Shaping a nanobody against a bacterial Dabb family protein

The target is a bacterial protein of the Dabb family, or possibly one domain of it. The nanobody sits against a mostly helical patch where small hydrophobic side chains lie among charged and polar ones. All structures and binding effects here are computed rather than measured, so they may be mistaken.

Target sequence: MIKHIVFFKLSEDGMNQKDEIVNKLNNLKNEIDFIVDLEVGLNFAQEDRACDISLIVILNSKEDLEAYAVHDKHIPVVQFIKQYATESKVVDYEVK

Starting nanobody: EVQLVESGGGLVQAGGSLRLSCVASGISLRGQLLAWYRQPPGNERDWVATILNRATAYADSVKGRFTVSRDNAKNTLYLQMNSLEPEDTATYYCWDIDDNIWGQGTLVTVSS

Predicted starting complex, target first:
């Protein structure tokens, strides 16, 4: 199994849109049937190194990760987030 | 300087074909999530196709007619457009999604 983990930092305008971003990310589980599980979190810590939103996606394979990336339901969500995210970081790893 | 430059647009008759190119400089397209969008006159940009490595996806309106591909040696993203229809008339943009960089666009006009 694969974990795909993304952290986003948002602009000031992006902070005003955080609930919409969370809703769009959460809805991906309903629209992409091969997602095993998905979790979205809002950061509550106030420190310089903190990001604003976390996304965790669980998939069965590396092939499913690529299919997720190009998926027609994923791309509009990415396009929306790119208007508001100043930074994103990703870790992808296999789960024993 | 990082930029994406589209080319290959032009005037073509319905049923014809064009191949668009998007050449990157200052960055490598290898391993990047890349997309083609189009903006019809007076409308918003619409998603056309996406590629990551060998994985591809297409908008329903272009499936079977358009093919996205990439040549890492030439640092170039392509869009092969076949069986063109007047509703394919638009400015076509490439987007490096990971780095959030857009090209300036190339105009495609399909006449009846």
């Amino acid at each position: 199994m694969i974990k795909h983990i993304v952290f986003f930092k948002l602009s000031e305008d992006g902070m005003n849109q955080k609930d919409e971003i969370v809703n769009k990310l959460n809805n991906l589980k309903n629209e992409i049937d091969f997602i095993v599980d998905l979790e979205v979190g809002l950061n509550f810590a106030q420190e310089d190194r903190a990001c604003d939103i976390s996304l965790i996606v669980i998939l069965n394979s590396k092939e499913d990760l690529e299919a997720y990336a190009v998926h027609d339901k994923h791309i509009p969500v990415v396009q929306f987030i790119k208007q508001y995210a100043t930074e994103s970081k990703v870790v992808d790893y296999e789960v024993k | 300087e990082v930029q994406l430059v589209e080319s290959g647009g032009g005037l073509v008759q319905a049923g014809g074909s064009l191949r668009l190119s998007c050449v990157a400089s200052g960055i490598s397209l290898r391993g990047q999530l890349l997309a083609w969008y189009r903006q019809p006159p007076g409308n918003e940009r619409d998603w056309v196709a996406t590629i990551l490595n060998r994985a591809t996806a297409y908008a329903d309106s272009v499936k079977g007619r358009f093919t996205v591909s990439r040549d890492n040696a030439k640092n170039t993203l392509y869009l092969q457009m076949n069986s063109l229809e007047p509703e394919d008339t638009a400015t076509y943009y490439c987007w490096d999604i990971d780095d959030n960089i857009w090209g300036q666009g190339t105009l495609v006009t399909v006449s009846s």

Numbering runs sequentially along each chain, not by an antibody scheme. At the start, the binder's CDR2 covers target E66, V70 and I75, and its CDR3 meets V78, Q79 and K82. Binder L33 rests on target A69, while framework residues Y37 and W47 between them reach target D72, I75 and Q79. Each step makes swaps in the reference, the best nanobody so far, and is judged against it.

We begin with T50D/A55F/N100S, which is predicted to impair binding severely. D50 still lies against target V70 and I75, F55 spreads onto target E63 and A67, and S100 trades packing on target K82 for a hydrogen bond. A carboxylate against hydrophobic side chains is a plausible cost, but the three effects cannot be separated.

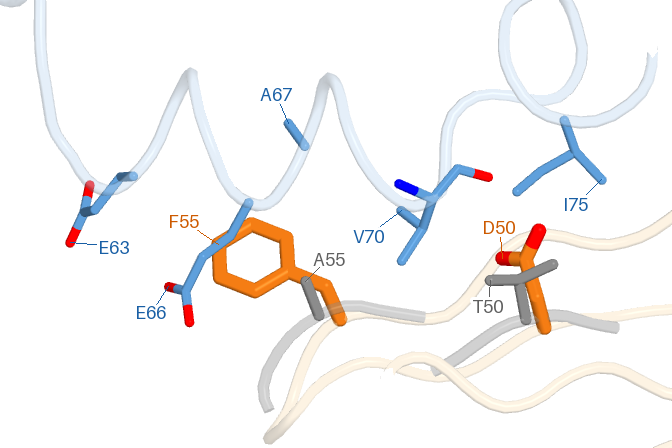
A55F and T50D near target E63, E66, A67, V70 and I75, with old side chains gray, new ones orange and target residues blue. The close-ups each come from a single predicted structure, whose polar contacts are dashed; the text goes by what most predictions agree on, which may be fewer bonds.

With A57I/W95D/D98Y, predicted affinity falls steeply. Binder W95 spans target V78, Q79 and K82, whereas aspartate offers only a salt bridge to K82. The nanobody shifts, I57 reaches target D72 and I75, Y98 finds target H4 and S88, and Y37 loses its hydrogen bond to target Q79. The new contacts may be poor compensation for a broad indole ring.

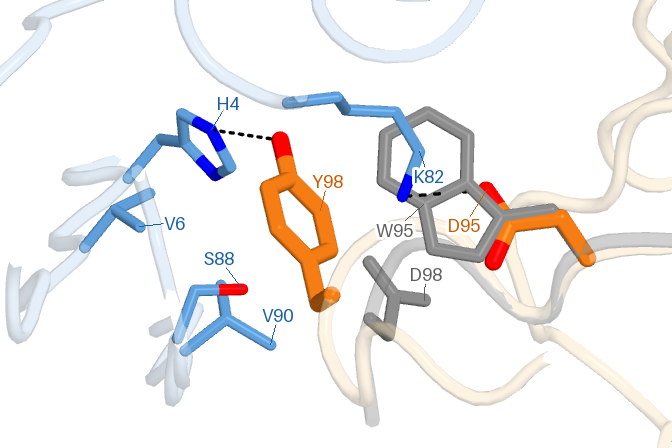
D98Y and W95D near target H4, K82 and S88, with the old binder laid onto the new pose.

T56S leaves predicted affinity about where it is. Either side chain only grazes target V70, so the methyl group seems to matter little, and the reference keeps threonine.

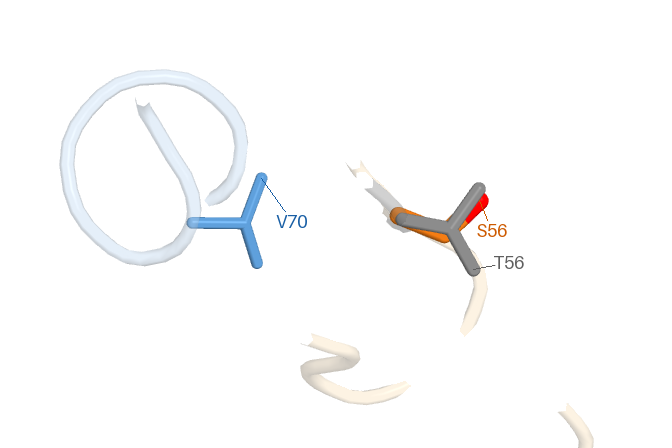
T56S beside target V70.

A57S is predicted to improve binding. Serine preserves alanine's contact with target V70 and adds a hydrogen bond to that residue's backbone, probably a useful anchor for very little extra bulk. This design becomes the reference.

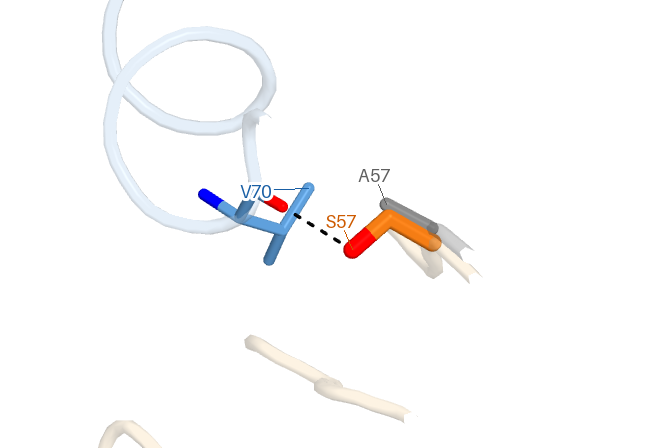
A57S beside target V70.

On swapping that serine for tyrosine, S57Y, predicted affinity falls sharply. The complex can no longer be modelled reliably, so there are no new contacts to read. The ring may simply be too large for the place serine occupies against target V70.

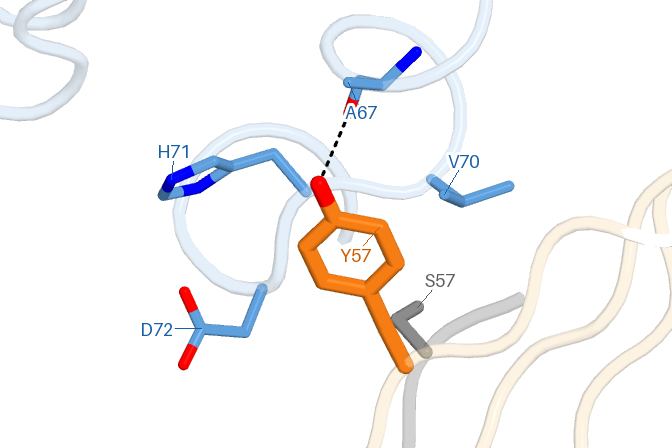
S57Y with target A67, V70, H71 and D72.

With L52Y/N53K/R54K, predicted affinity rises. Y52 keeps leucine's contact with target E66 and extends to A69. K53 lies against E66 without asparagine's hydrogen bond, K54 merely brushes it, and binder N100 gains a hydrogen bond to the backbone of target K82. The broader ring and the added positive charge near a glutamate could both help. All three swaps enter the reference.

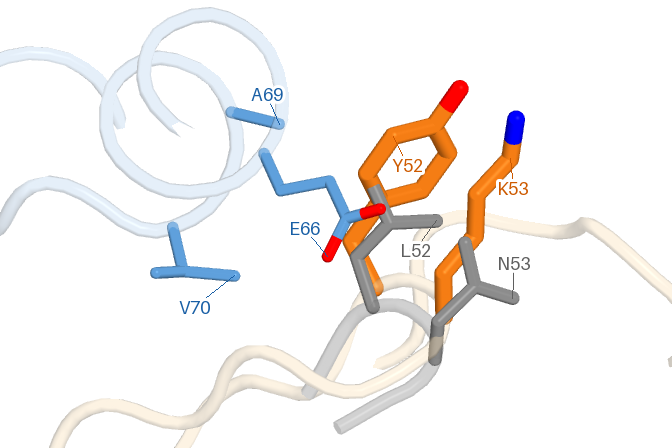
L52Y and N53K with target E66, A69 and V70.

Y52K/S57N/N100G is predicted to impair binding greatly. K52 touches target A69 but lets go of E66, and G100 loses its hold on target K82, while N57 keeps serine's contacts with target V70. The losses at 52 and 100 are the visible suspects, though the larger residue at 57 may contribute.

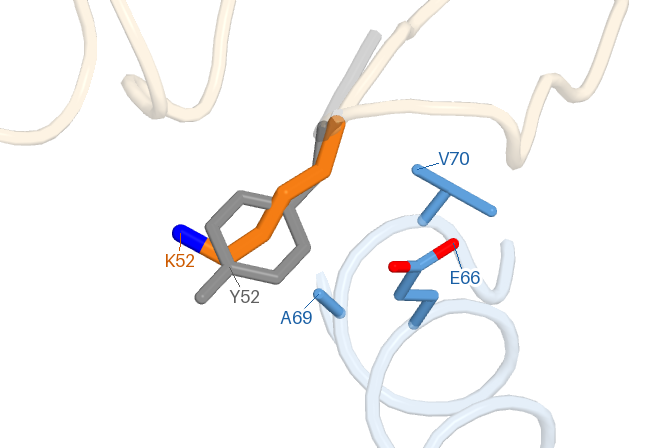
Y52K with target E66, A69 and V70.

N100T alone brings a large fall in predicted affinity. Asparagine both lies against target K82 and hydrogen-bonds to its backbone, whereas threonine hardly reaches it. The shorter, branched side chain apparently cannot stand in for the amide.

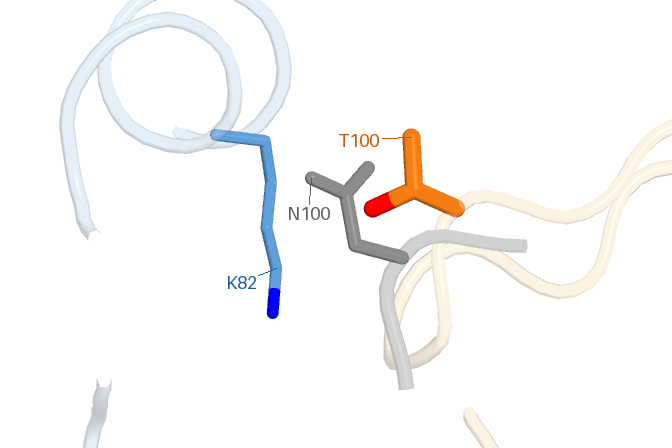
N100T beside target K82.

The step to T50Y/Y52W/K53Q is predicted to impair binding badly. Y50 stays on target V70 and I75, W52 adds target L65, and Q53 all but leaves target E66. Binder L33 moves from target A69 to I75, and the framework's Y37 and W47 lose packing on target Q79 and I75, respectively. The bigger rings may be prying their neighbours out of place.

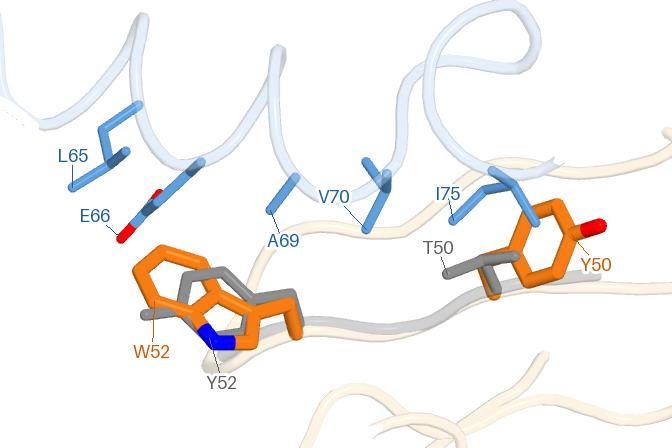
Y52W and T50Y with target L65, E66, A69, V70 and I75.

With N100Y, predicted affinity falls a long way. Tyrosine still contacts target K82 and hydrogen-bonds to it, but the bond to its backbone is gone. Together with the threonine result, this suggests that the particular geometry of asparagine matters more than simply reaching the lysine.

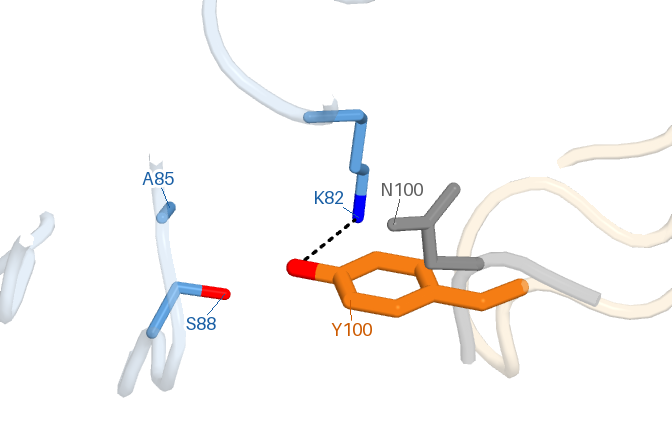
N100Y with target K82, A85 and S88.

K53N/K54R/S57A, which restores three starting residues, is predicted to impair binding. N53 recovers its hydrogen bond to target E66 and R54 remains at the margin, while A57 gives up the bond to the backbone of target V70. That loss is a likely cause, since serine helps when introduced alone.

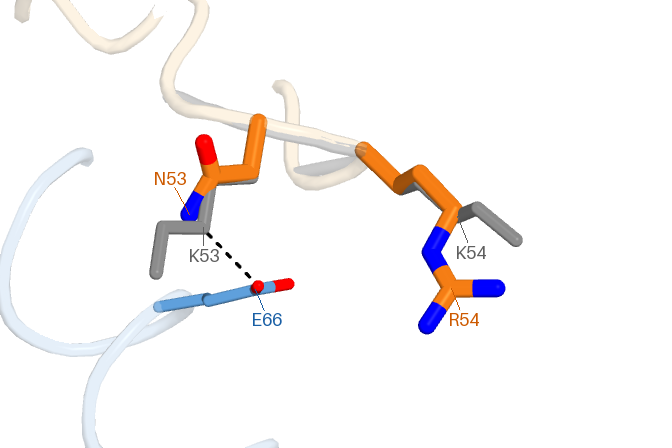
K53N and K54R beside target E66.

For Y52R/T56I/S57T, predicted affinity falls. R52 replaces tyrosine's packing on target E66 and A69 with a salt bridge to E66, and binder K53 forms one too. I56 only skims target V70, and T57 retains serine's contacts. Exposed charge pairs may not repay the lost ring, although threonine's extra methyl could also cost something.

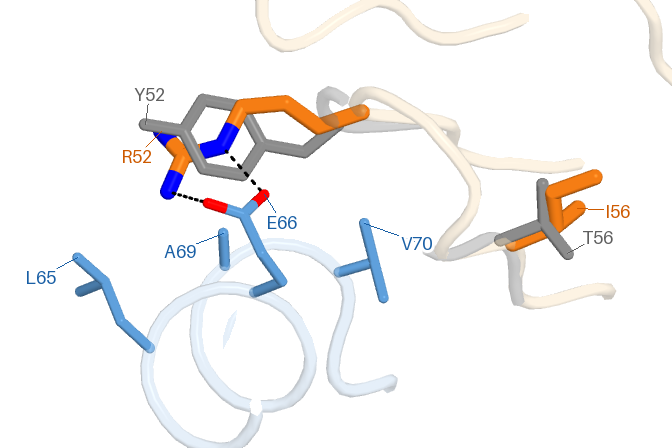
Y52R and T56I with target L65, E66, A69 and V70.

The isomeric swap I97L is predicted to impair binding. The backbone hydrogen bond to target K82 survives, but the side chain leaves K82 for target I75 and V78. Those look like good partners for leucine, so the contacts give no clear explanation, unless covering the lysine's aliphatic stem is worth more.

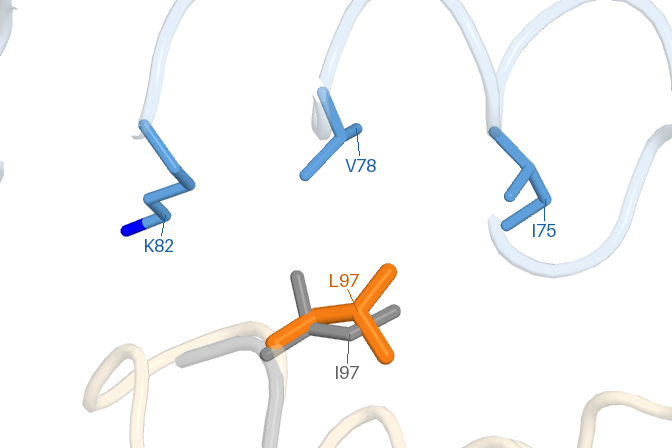
I97L with target I75, V78 and K82.

A55Y makes predicted affinity fall heavily. Tyrosine keeps alanine's contacts with target E66 and V70 and adds a hydrogen bond to E66, while binder Y37, Y52 and K53 also gain contacts. Across the interface, however, N100 loses its bond to the backbone of target K82. Bulk at 55 perhaps changes how the whole nanobody seats, which would also fit the earlier step containing A55F.

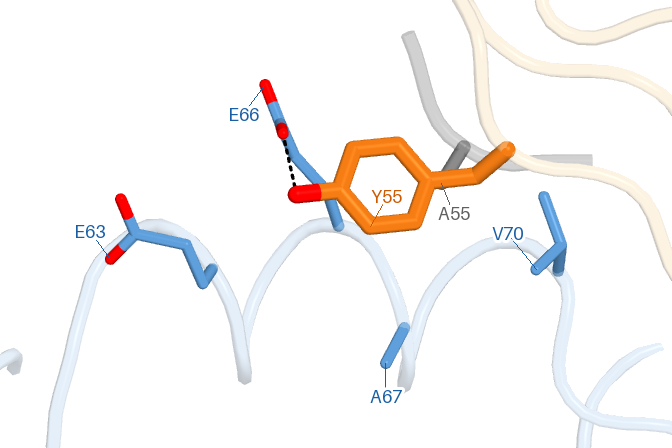
A55Y with target E63, E66, A67 and V70.

S57I is predicted to impair binding strongly. Isoleucine still touches target V70 but has no hydroxyl to offer its backbone. Binder W47 also comes off target D72, and N100 loses its bond to the target K82 backbone. As with tyrosine here, size seems to be part of the trouble.

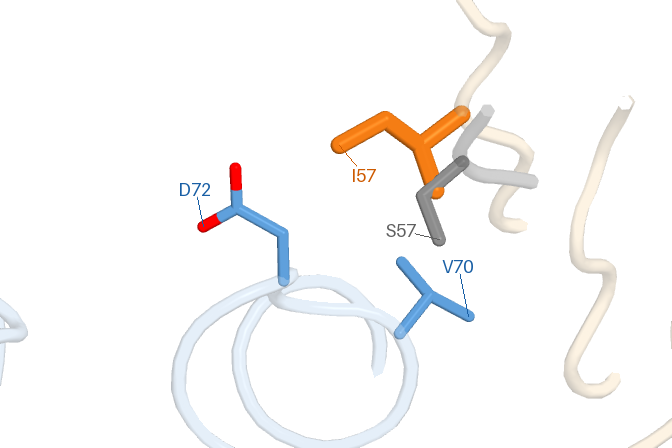
S57I with target V70 and D72.

K54R makes no appreciable difference to predicted affinity. Arginine forms a salt bridge with target E66, which lysine scarcely reaches, but the cost of shedding water may cancel the benefit. The reference keeps K54, and the earlier gain from L52Y/N53K/R54K probably belongs to position 52, 53 or both.

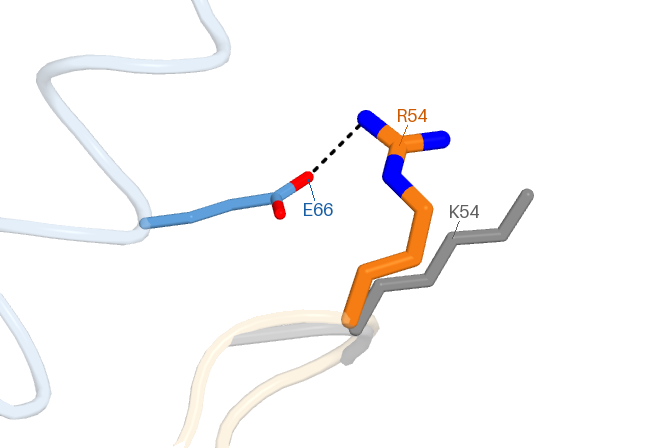
K54R beside target E66.

With T50P, predicted affinity rises. Proline sits against target V70 and I75 just as threonine does, and binder W95 regains its starting contact with target V78. A compact ring without a hydroxyl may suit this hydrophobic spot or steady the local backbone, though the contacts do not tell us which. The swap is kept.

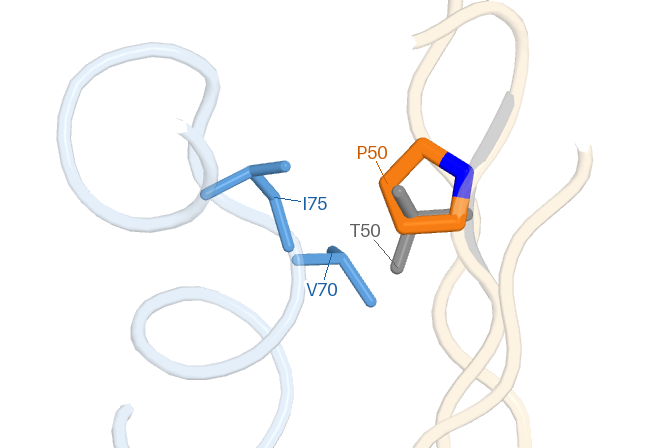
T50P with target V70 and I75.

The best design overall carries T50P/L52Y/N53K/R54K/A57S, and its predicted affinity is far above that of the starting nanobody, with a confidently modelled interface.

Final nanobody: EVQLVESGGGLVQAGGSLRLSCVASGISLRGQLLAWYRQPPGNERDWVAPIYKKATSYADSVKGRFTVSRDNAKNTLYLQMNSLEPEDTATYYCWDIDDNIWGQGTLVTVSS

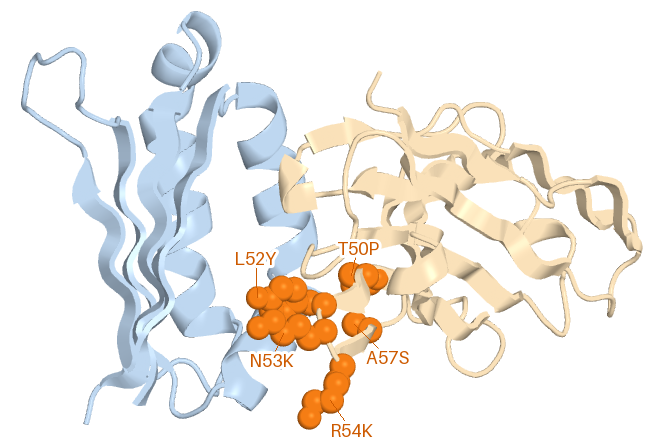
The final complex, with the target pale blue, the binder pale orange and the side chains that differ from the start as orange spheres.

The predictions favor a binder that keeps compact side chains over target V70 and I75: proline at 50, alanine at 55, and serine at 57 to hydrogen-bond with the V70 backbone. Toward target E66 and A69, they favor tyrosine at 52 together with lysine at 53, while positions 54 and 56 tolerate the conservative swaps tried. Around target K82, they favor keeping the broad W95, the branched I97 and especially N100 with its bond to the target backbone. Binder L33, Y37 and W47 complete the surface, though they are never varied. The things to avoid appear to be bulk at 55 or 57 and replacement of N100, and, less certainly, charge or a large ring at 50 and loss of the aromatics at 52 and 95. Extra contacts and salt bridges do not by themselves raise predicted affinity on this target, where close fit and hydrogen bonds to the backbone seem to count for more.